# Fitting a minibinder to a DUF3828 domain

A surface that mixes oily, polar and charged side chains poses a chemical problem: any partner must match its shape while paying for the water it displaces. The target here, a DUF3828 domain-containing protein from Acidobacteriota, presents such a site, built from helices, strands and loops. Its partner is a helical minibinder of 91 residues.

Target sequence: MIKALMIGCSIFAATTAFGADQATVRVEPPNLQSPRPIEKQTEAAVIRDYLQAWQSFGTAFEQNQIDLLDRDFVGSAKDKLASTIQEQAKLGIHTRYQDRAHDLQIVFYSPEGLSIQLIDNVEYDVQVLDHDQVKTTQTVKTRYLAVLTPSEVRWRVRIFQSTPE

Starting binder: SKEEEFKMITSTMGKMLLLLALILIVQLGLSPDDGDKLEKEAKKIALELYKEYGKKYDSLSEEEKEKINKEFMKKLKKSDMYKKLVKKRDQ

Predicted complex (target, then binder):
Amino acid sequence: MIKALMIGCSIFAATTAFGADQATVRVEPPNLQSPRPIEKQTEAAVIRDYLQAWQSFGTAFEQNQIDLLDRDFVGSAKDKLASTIQEQAKLGIHTRYQDRAHDLQIVFYSPEGLSIQLIDNVEYDVQVLDHDQVKTTQTVKTRYLAVLTPSEVRWRVRIFQSTPE
Amino acid sequence: SKEEEFKMITSTMGKMLLLLALILIVQLGLSPDDGDKLEKEAKKIALELYKEYGKKYDSLSEEEKEKINKEFMKKLKKSDMYKKLVKKRDQ
Repeated sequence: MIKALMIGCSIFAATTAFGADQATVRVEPPNLQSPRPIEKQTEAAVIRDYLQAWQSFGTAFEQNQIDLLDRDFVGSAKDKLASTIQEQAKLGIHTRYQDRAHDLQIVFYSPEGLSIQLIDNVEYDVQVLDHDQVKTTQTVKTRYLAVLTPSEVRWRVRIFQSTPE
Repeated sequence: SKEEEFKMITSTMGKMLLLLALILIVQLGLSPDDGDKLEKEAKKIALELYKEYGKKYDSLSEEEKEKINKEFMKKLKKSDMYKKLVKKRDQ
């Protein structure tokens, strides 16, 4: 389903299919404010799981299904996103999120190994749908702080919020 | 009034404005309780704009609708409630 993009691409439209392939990802060297170093294997796993969390987030909001958050979100991040999905559903509206670019940097790894913080300078598109019709499309560039905690098989996002500046 | 609020919430305009507020709540990472407070403020501002533009909204151009969206977000971000919640979050 890739060329889904199928958009045969009009030069006049900005063009690209919503729902296109993976975002462009750039990973900065870690800038740790903590005594615990991070192994490259751990860094790669956290980044992989964080990017998958963006996909789960988008699917959950598009389908108005809170359960789709369960693999990748926990704690306050899950509660806050779930509450927002509930409010969206009351309005009869869906949203589609498409991440376009991430610039990621890990900035903290706790001494006990139970918490990693990263900064994500992200660009994404968001579409609002009412009765399956696209009503608006917005591009957002913002900076997120994400705090992830490990589980048996993956890292899950516990805090997910924009930062000042 | 509750009757006017219901008309706003069920309108195309009201749904759009309130969804912009929900997107902002996600970006800010507010608790459910604090998100509810911001949503209440958003409803108040959306109702003000609905009284001004609600009858003609569907006939407006997309550019004119976008101006209303920007006015809504500007008023919401300048509100005392928004500033209070962001300050609380950043502590």

All structures and binding changes here are computed predictions, not laboratory measurements. Each trial makes one or two substitutions in the binder and is compared with the parent, the best design so far.

## Helix 2 and the loop after it

Problem: What is the binding consequence of Leu20Val, in the binder's second helix?

Solution: Binding is predicted to be essentially unaltered. Leu20 only grazes target Gln138, and valine instead rests against target Leu5. Elsewhere, binder Pro32 gains contact with target Asp79, while binder Gln27 loses a hydrogen bond to target Ser162. The position appears to tolerate a smaller nonpolar side chain, and the parent stays.

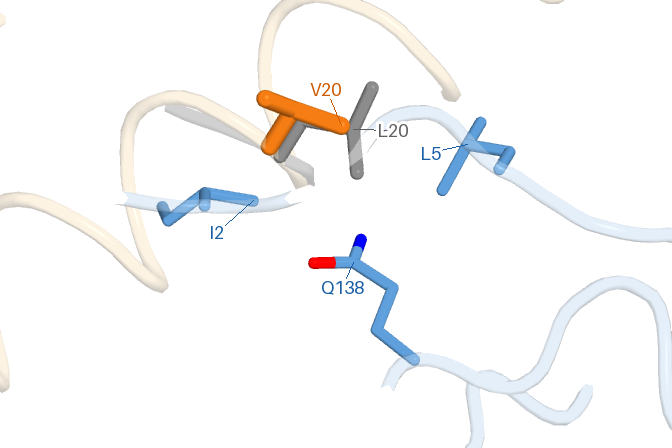
Leu20Val near target Ile2, Leu5 and Gln138, with the old side chain gray, the new one orange and target residues blue. Throughout, dashed lines are the polar contacts of just the one model drawn; only those that persist from model to model count as bonds in the text.

Problem: Does pairing Leu20Val with Ile23Lys make the binder stickier to the target?

Solution: No, it is predicted to be far less sticky. In the parent, Ile23 lies against Val126 on a target strand, whereas the variant has no reliable bound arrangement. Since Leu20Val alone changes little, the lysine is the likely cause, perhaps because it brings a charge onto a nonpolar patch.

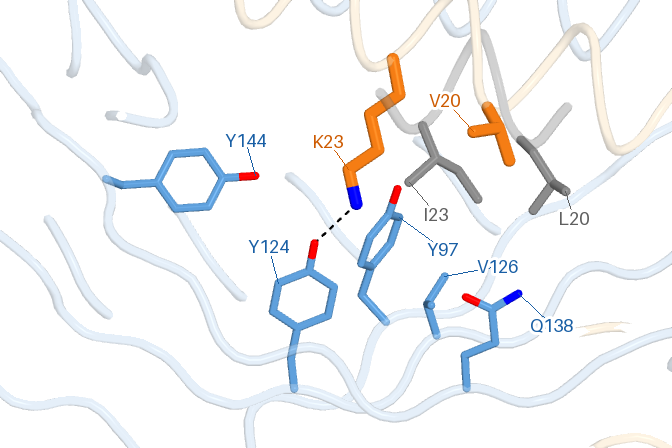
Ile23Lys and Leu20Val beside target Tyr97, Tyr124, Val126, Gln138 and Tyr144.

Problem: Would the Val26Leu variant bind more weakly than the parent, or more strongly?

Solution: More weakly, by prediction. Val26, near the end of helix 2, nestles among target Phe57, Phe61, Leu81 and Thr84. With leucine, the binder cannot be placed with confidence. Leucine is also oily but reaches farther and branches differently, so this pocket probably selects for shape as well as chemistry.

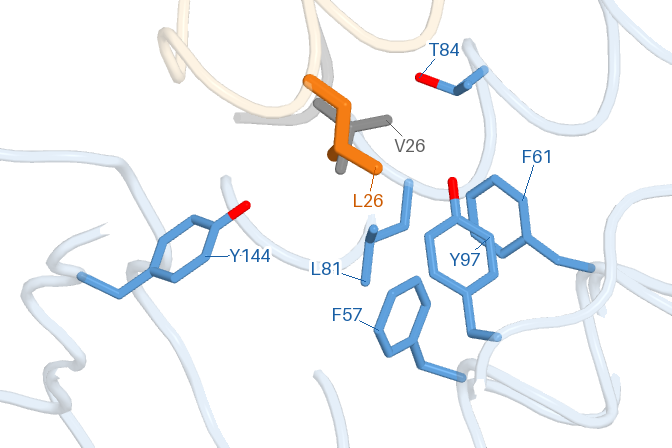
Val26Leu among target Phe57, Phe61, Leu81 and Thr84.

Problem: After Gln27Asn and Leu30Tyr together, does the binder bind more or less avidly?

Solution: Far less avidly, the prediction says. The parent's Gln27 hydrogen-bonds to target Tyr124 and, through its backbone, to target Ser162, while Leu30 in the following loop brushes target Lys80. The variant has no dependable pose. Asparagine may fall short of its partner, or the new ring may crowd the loop, but the two effects cannot be separated.

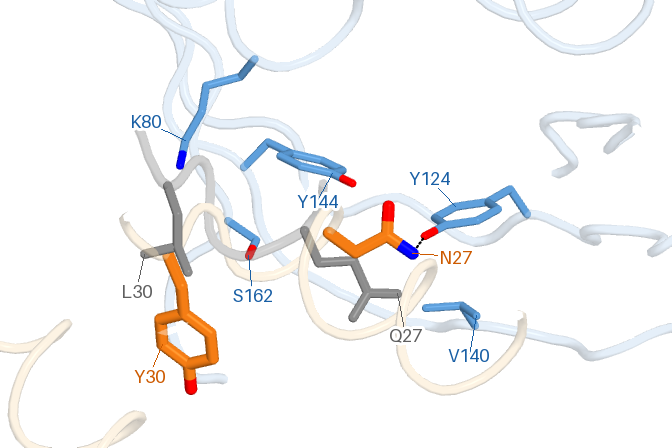
Gln27Asn and Leu30Tyr with target Lys80, Tyr124 and Ser162.

Problem: Does Leu22Ala weaken or strengthen the binder's grip?

Solution: It greatly weakens the predicted grip. Leu22 lies along a target helix, against Thr84, Glu87 and Gln88. These residues are polar, but their carbon atoms offer a surface that leucine can cover. Alanine probably leaves that surface bare, and no convincing complex emerges.

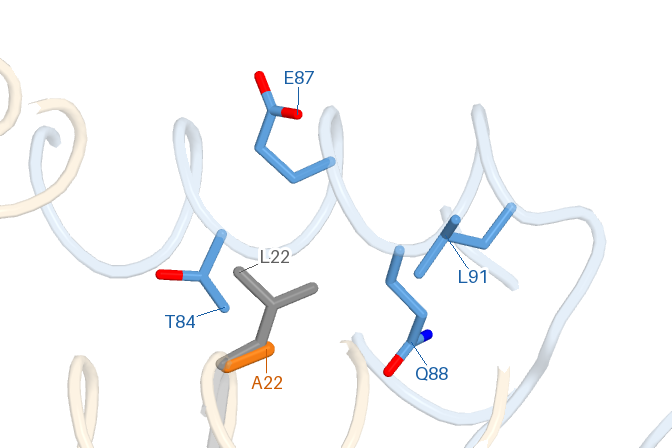
Leu22Ala, overlaid on the parent's pose, beside target Thr84, Glu87, Gln88 and Leu91.

Problem: Would you expect Ile25Gly to help the binder engage the target?

Solution: No, it is expected to hinder engagement. Ile25 only skims target Thr84, and glycine makes no lasting contact, so lost packing explains little. Glycine's flexible backbone makes helices costlier to form, and it may loosen helix 2 right beside the binder's Val26.

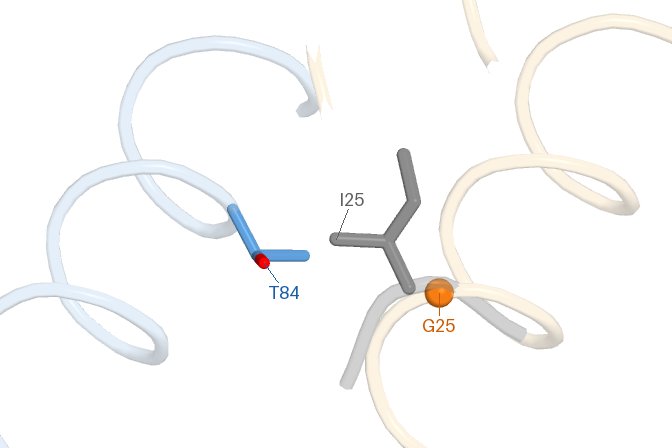
Ile25Gly next to target Thr84.

Problem: How would you summarise the effect of Leu19Trp on binding?

Solution: Predicted binding is sharply reduced. Leu19 sits against target Ile93, Thr95 and Val128, where a loop meets the strands. The tryptophan variant finds no trustworthy placement. Its double ring suits nonpolar surroundings in principle, but here it probably needs more room than there is.

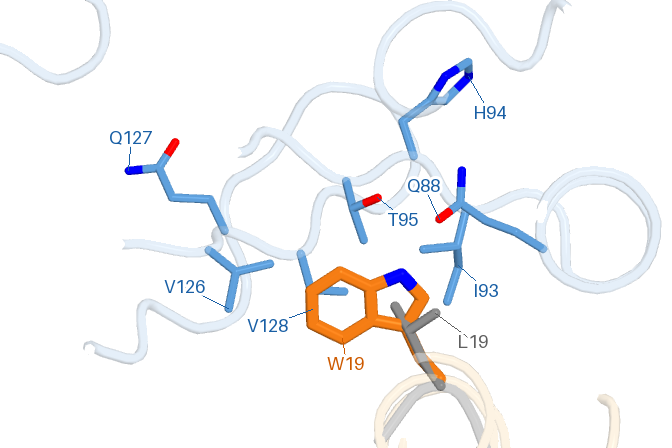
Leu19Trp, overlaid on the parent's pose, with target Gln88, Ile93, Thr95 and Val128.

Problem: Does Leu30Phe, in the loop, make the binder stickier?

Solution: No, it is modelled as less sticky. Phenylalanine, like leucine, hardly reaches target Lys80. Binder Lys15 gains contact with target Leu91, but binder Pro32 and Arg89 lose their packing on target Ser83 and Gln161, respectively. The local contact does not explain the result, though the distant changes suggest a shift in seating. The starting design remains the parent.

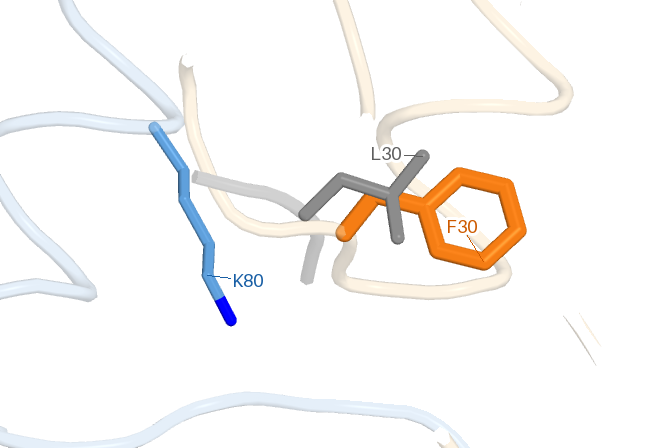
Leu30Phe next to target Lys80.

## Helices 2 and 3

Problem: Would Asp36Lys, in helix 3, bind more weakly than the parent, or more strongly?

Solution: More strongly, according to the prediction. Asp36 holds a negative charge close to target Glu87. Lysine makes only glancing contact with target Ser83 and Glu87, so the benefit plausibly comes from relieving repulsion. A salt bridge also appears between binder Lys15 and target Asp130. Asp36Lys is carried forward.

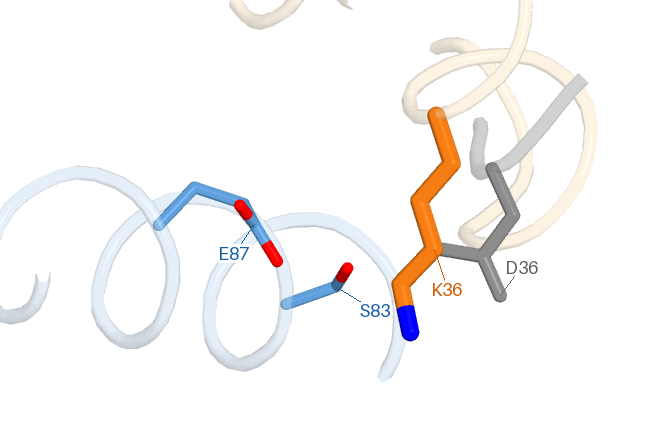
Asp36Lys facing target Ser83 and Glu87.

Problem: After Leu24Phe, in helix 2, does the binder hold the target more or less avidly?

Solution: Much less avidly, as computed. Leu24 has no consistent contact with the target, yet the variant cannot be docked reliably, so the contacts offer no explanation. The ring might disturb the binder's own packing. Leucine stays.

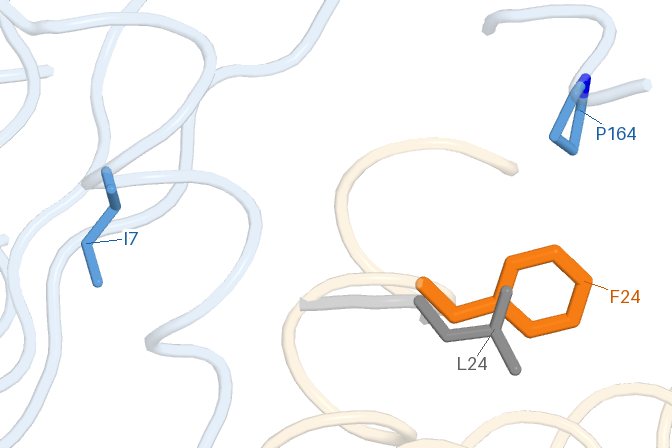
Leu24Phe with target Ile7 and Pro164.

Problem: Do Leu22Gly and Glu39Lys together weaken or strengthen the grip?

Solution: They weaken the predicted grip severely, leaving no credible pose. In the parent, Leu22 covers target Thr84, Glu87 and Gln88, while Glu39 presses against the like-charged target Glu87. The earlier alanine result makes the loss of Leu22 the natural suspect, although this pair cannot show what Lys39 does alone. Neither is kept.

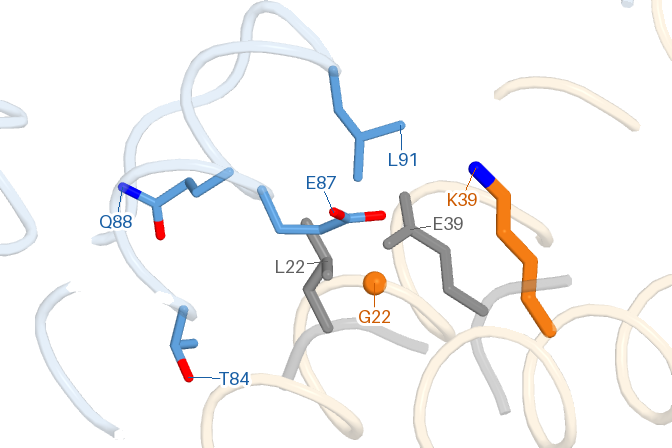
Leu22Gly and Glu39Lys along target Thr84, Glu87, Gln88 and Leu91.

Problem: Would you expect Gln27Lys with Glu39Phe to help the binder engage?

Solution: Yes, the pair is predicted to help. Binder position 27 gives up its hydrogen bonds to target Tyr124 and Ser162, and the lysine lies against target Val140 and Thr142. Phe39 keeps contact with target Glu87 without the repelling charge.

Nearby, binder Val26 gains packing on target Tyr97 and a backbone hydrogen bond to target Tyr144, and the backbone of binder Leu28 bonds to target Ser162. The binder loses its Lys15 salt bridge and the bond from its Arg89 to the target's Ser162 backbone. New packing and reduced repulsion may both contribute, but neither substitution is tested alone. Both join the parent.

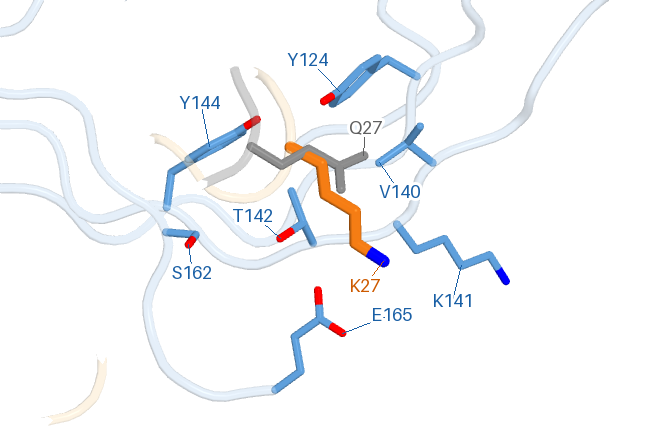
Gln27Lys among target Tyr124, Val140, Thr142, Tyr144 and Ser162.

## The middle of helix 2

Problem: What is the binding consequence of Leu22Tyr with Ile23Leu?

Solution: Computed binding is greatly reduced. The parent's Leu22 meets the target helix around Thr84 and Gln88, and its Ile23 meets target Val126. The variant's placement is uncertain. Tyrosine may be too bulky, or leucine's branching may fit poorly, or both. The parent is unchanged.

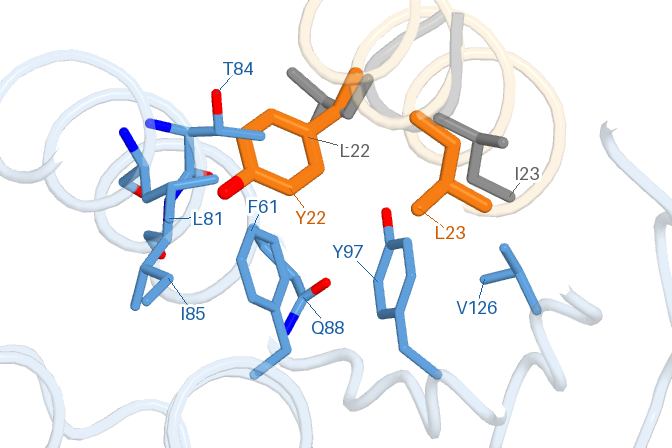
Leu22Tyr and Ile23Leu, overlaid on the parent's pose, with target Phe61, Thr84, Gln88, Tyr97 and Val126.

Problem: Does Leu19Gly make the binder stickier to the target?

Solution: Yes, far stickier in the prediction. Where leucine presses on target Ile93, Thr95 and Val128, glycine only brushes target Leu91, Ile93 and Val128. The gains lie elsewhere: binder Thr12 reaches target Lys135, binder Ile23 meets target Thr95, and binder Lys15 regains its salt bridge with target Asp130. The recently gained contacts of binder Val26 and Leu28 disappear.

Removing the side chain may let the helix settle more closely, outweighing glycine's usual cost in a helix. That reading also fits the poor result with tryptophan. Leu19Gly is carried forward.

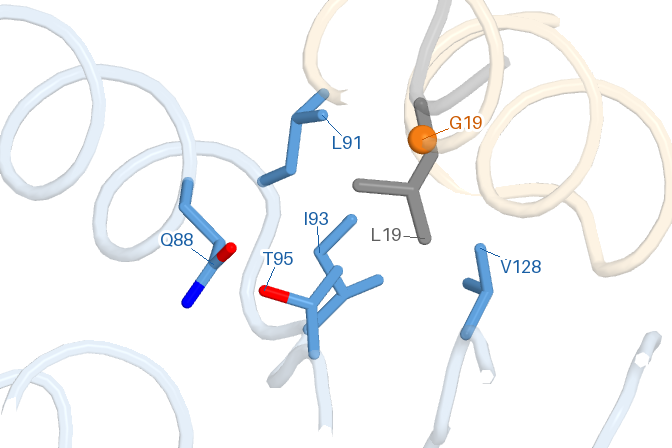
Leu19Gly beside target Leu91, Ile93, Thr95 and Val128.

Problem: Would Ile23Asp, with Glu66Ser in helix 4, bind more weakly than the parent, or more strongly?

Solution: Far more weakly, by prediction, and in a different pose. Ile23 rests on target Thr95 and Val126, whereas Asp23 hydrogen-bonds to target Ser110 and the backbone of Glu112 and Leu114, close to that glutamate's like charge. Binder position 66 loses its faint touch on target Thr136. A charge at 23 may be unwelcome in the original site, as lysine also suggests, but the serine's share is unknown. Neither is kept.

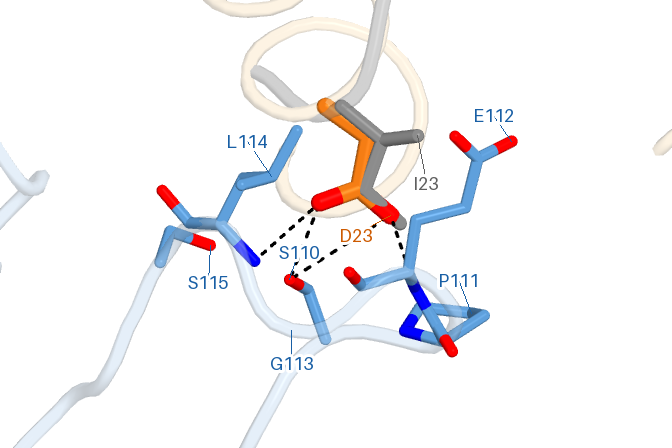
Ile23Asp, with the parent laid onto the new pose, near target Ser110, Glu112 and Leu114.

Problem: After Gly19Asn, does the binder bind more or less avidly?

Solution: Far less avidly, as modelled. Asparagine turns glycine's light touches into packing on target Ile93 and Val128 and hydrogen-bonds to target Thr95, while binder Met16 gains target Val128. However, binder Thr12, Leu20 and Phe39 lose their packing on target Lys135, Gln138 and Leu91, respectively. A side chain here seems to buy local contacts at the expense of the wider fit. Glycine stays.

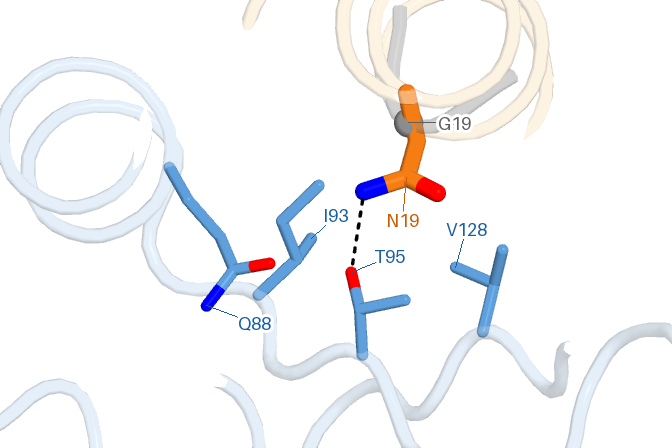
Gly19Asn with target Gln88, Ile93, Thr95 and Val128.

## The whole interface

The best design combines Leu19Gly, Gln27Lys, Asp36Lys and Glu39Phe. It is predicted to bind far better than the start, with a confidently modelled interface.

Final binder: SKEEEFKMITSTMGKMLLGLALILIVKLGLSPDDGKKLFKEAKKIALELYKEYGKKYDSLSEEEKEKINKEFMKKLKKSDMYKKLVKKRDQ

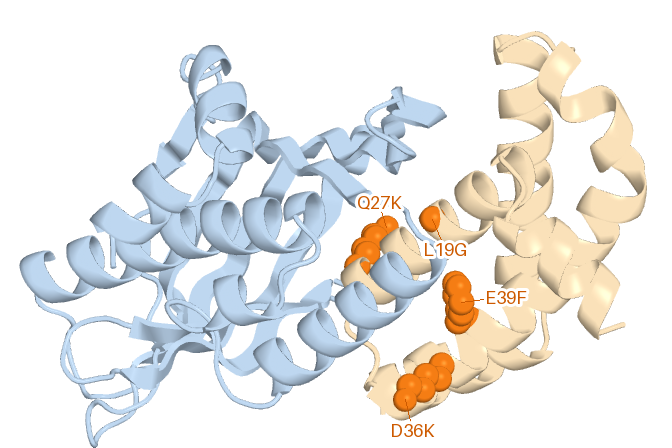
The final complex, with the target pale blue, the binder pale orange and side chains that differ from the start as orange spheres.

The predictions favor a helix with closely fitted nonpolar side chains: Leu22 against target Thr84, Glu87 and Gln88, Ile23 against target Thr95 and Val126, and Val26 against target Phe57 and Phe61. At binder position 19 they favor glycine over every side chain tried.

Around this core, they favor a binder without acidic residues facing target Glu87, using Lys36 and, in combination with Lys27, Phe39. Binder Lys15 pairs with target Asp130, while the backbones of binder Lys27 and Gly29 hydrogen-bond to target Ser162 and Lys80, respectively.

The binder changes they discourage are shrinking Leu22, placing a charge at 23, lengthening Val26, putting glycine at 25 and adding aromatic rings at 19, 24 or 30.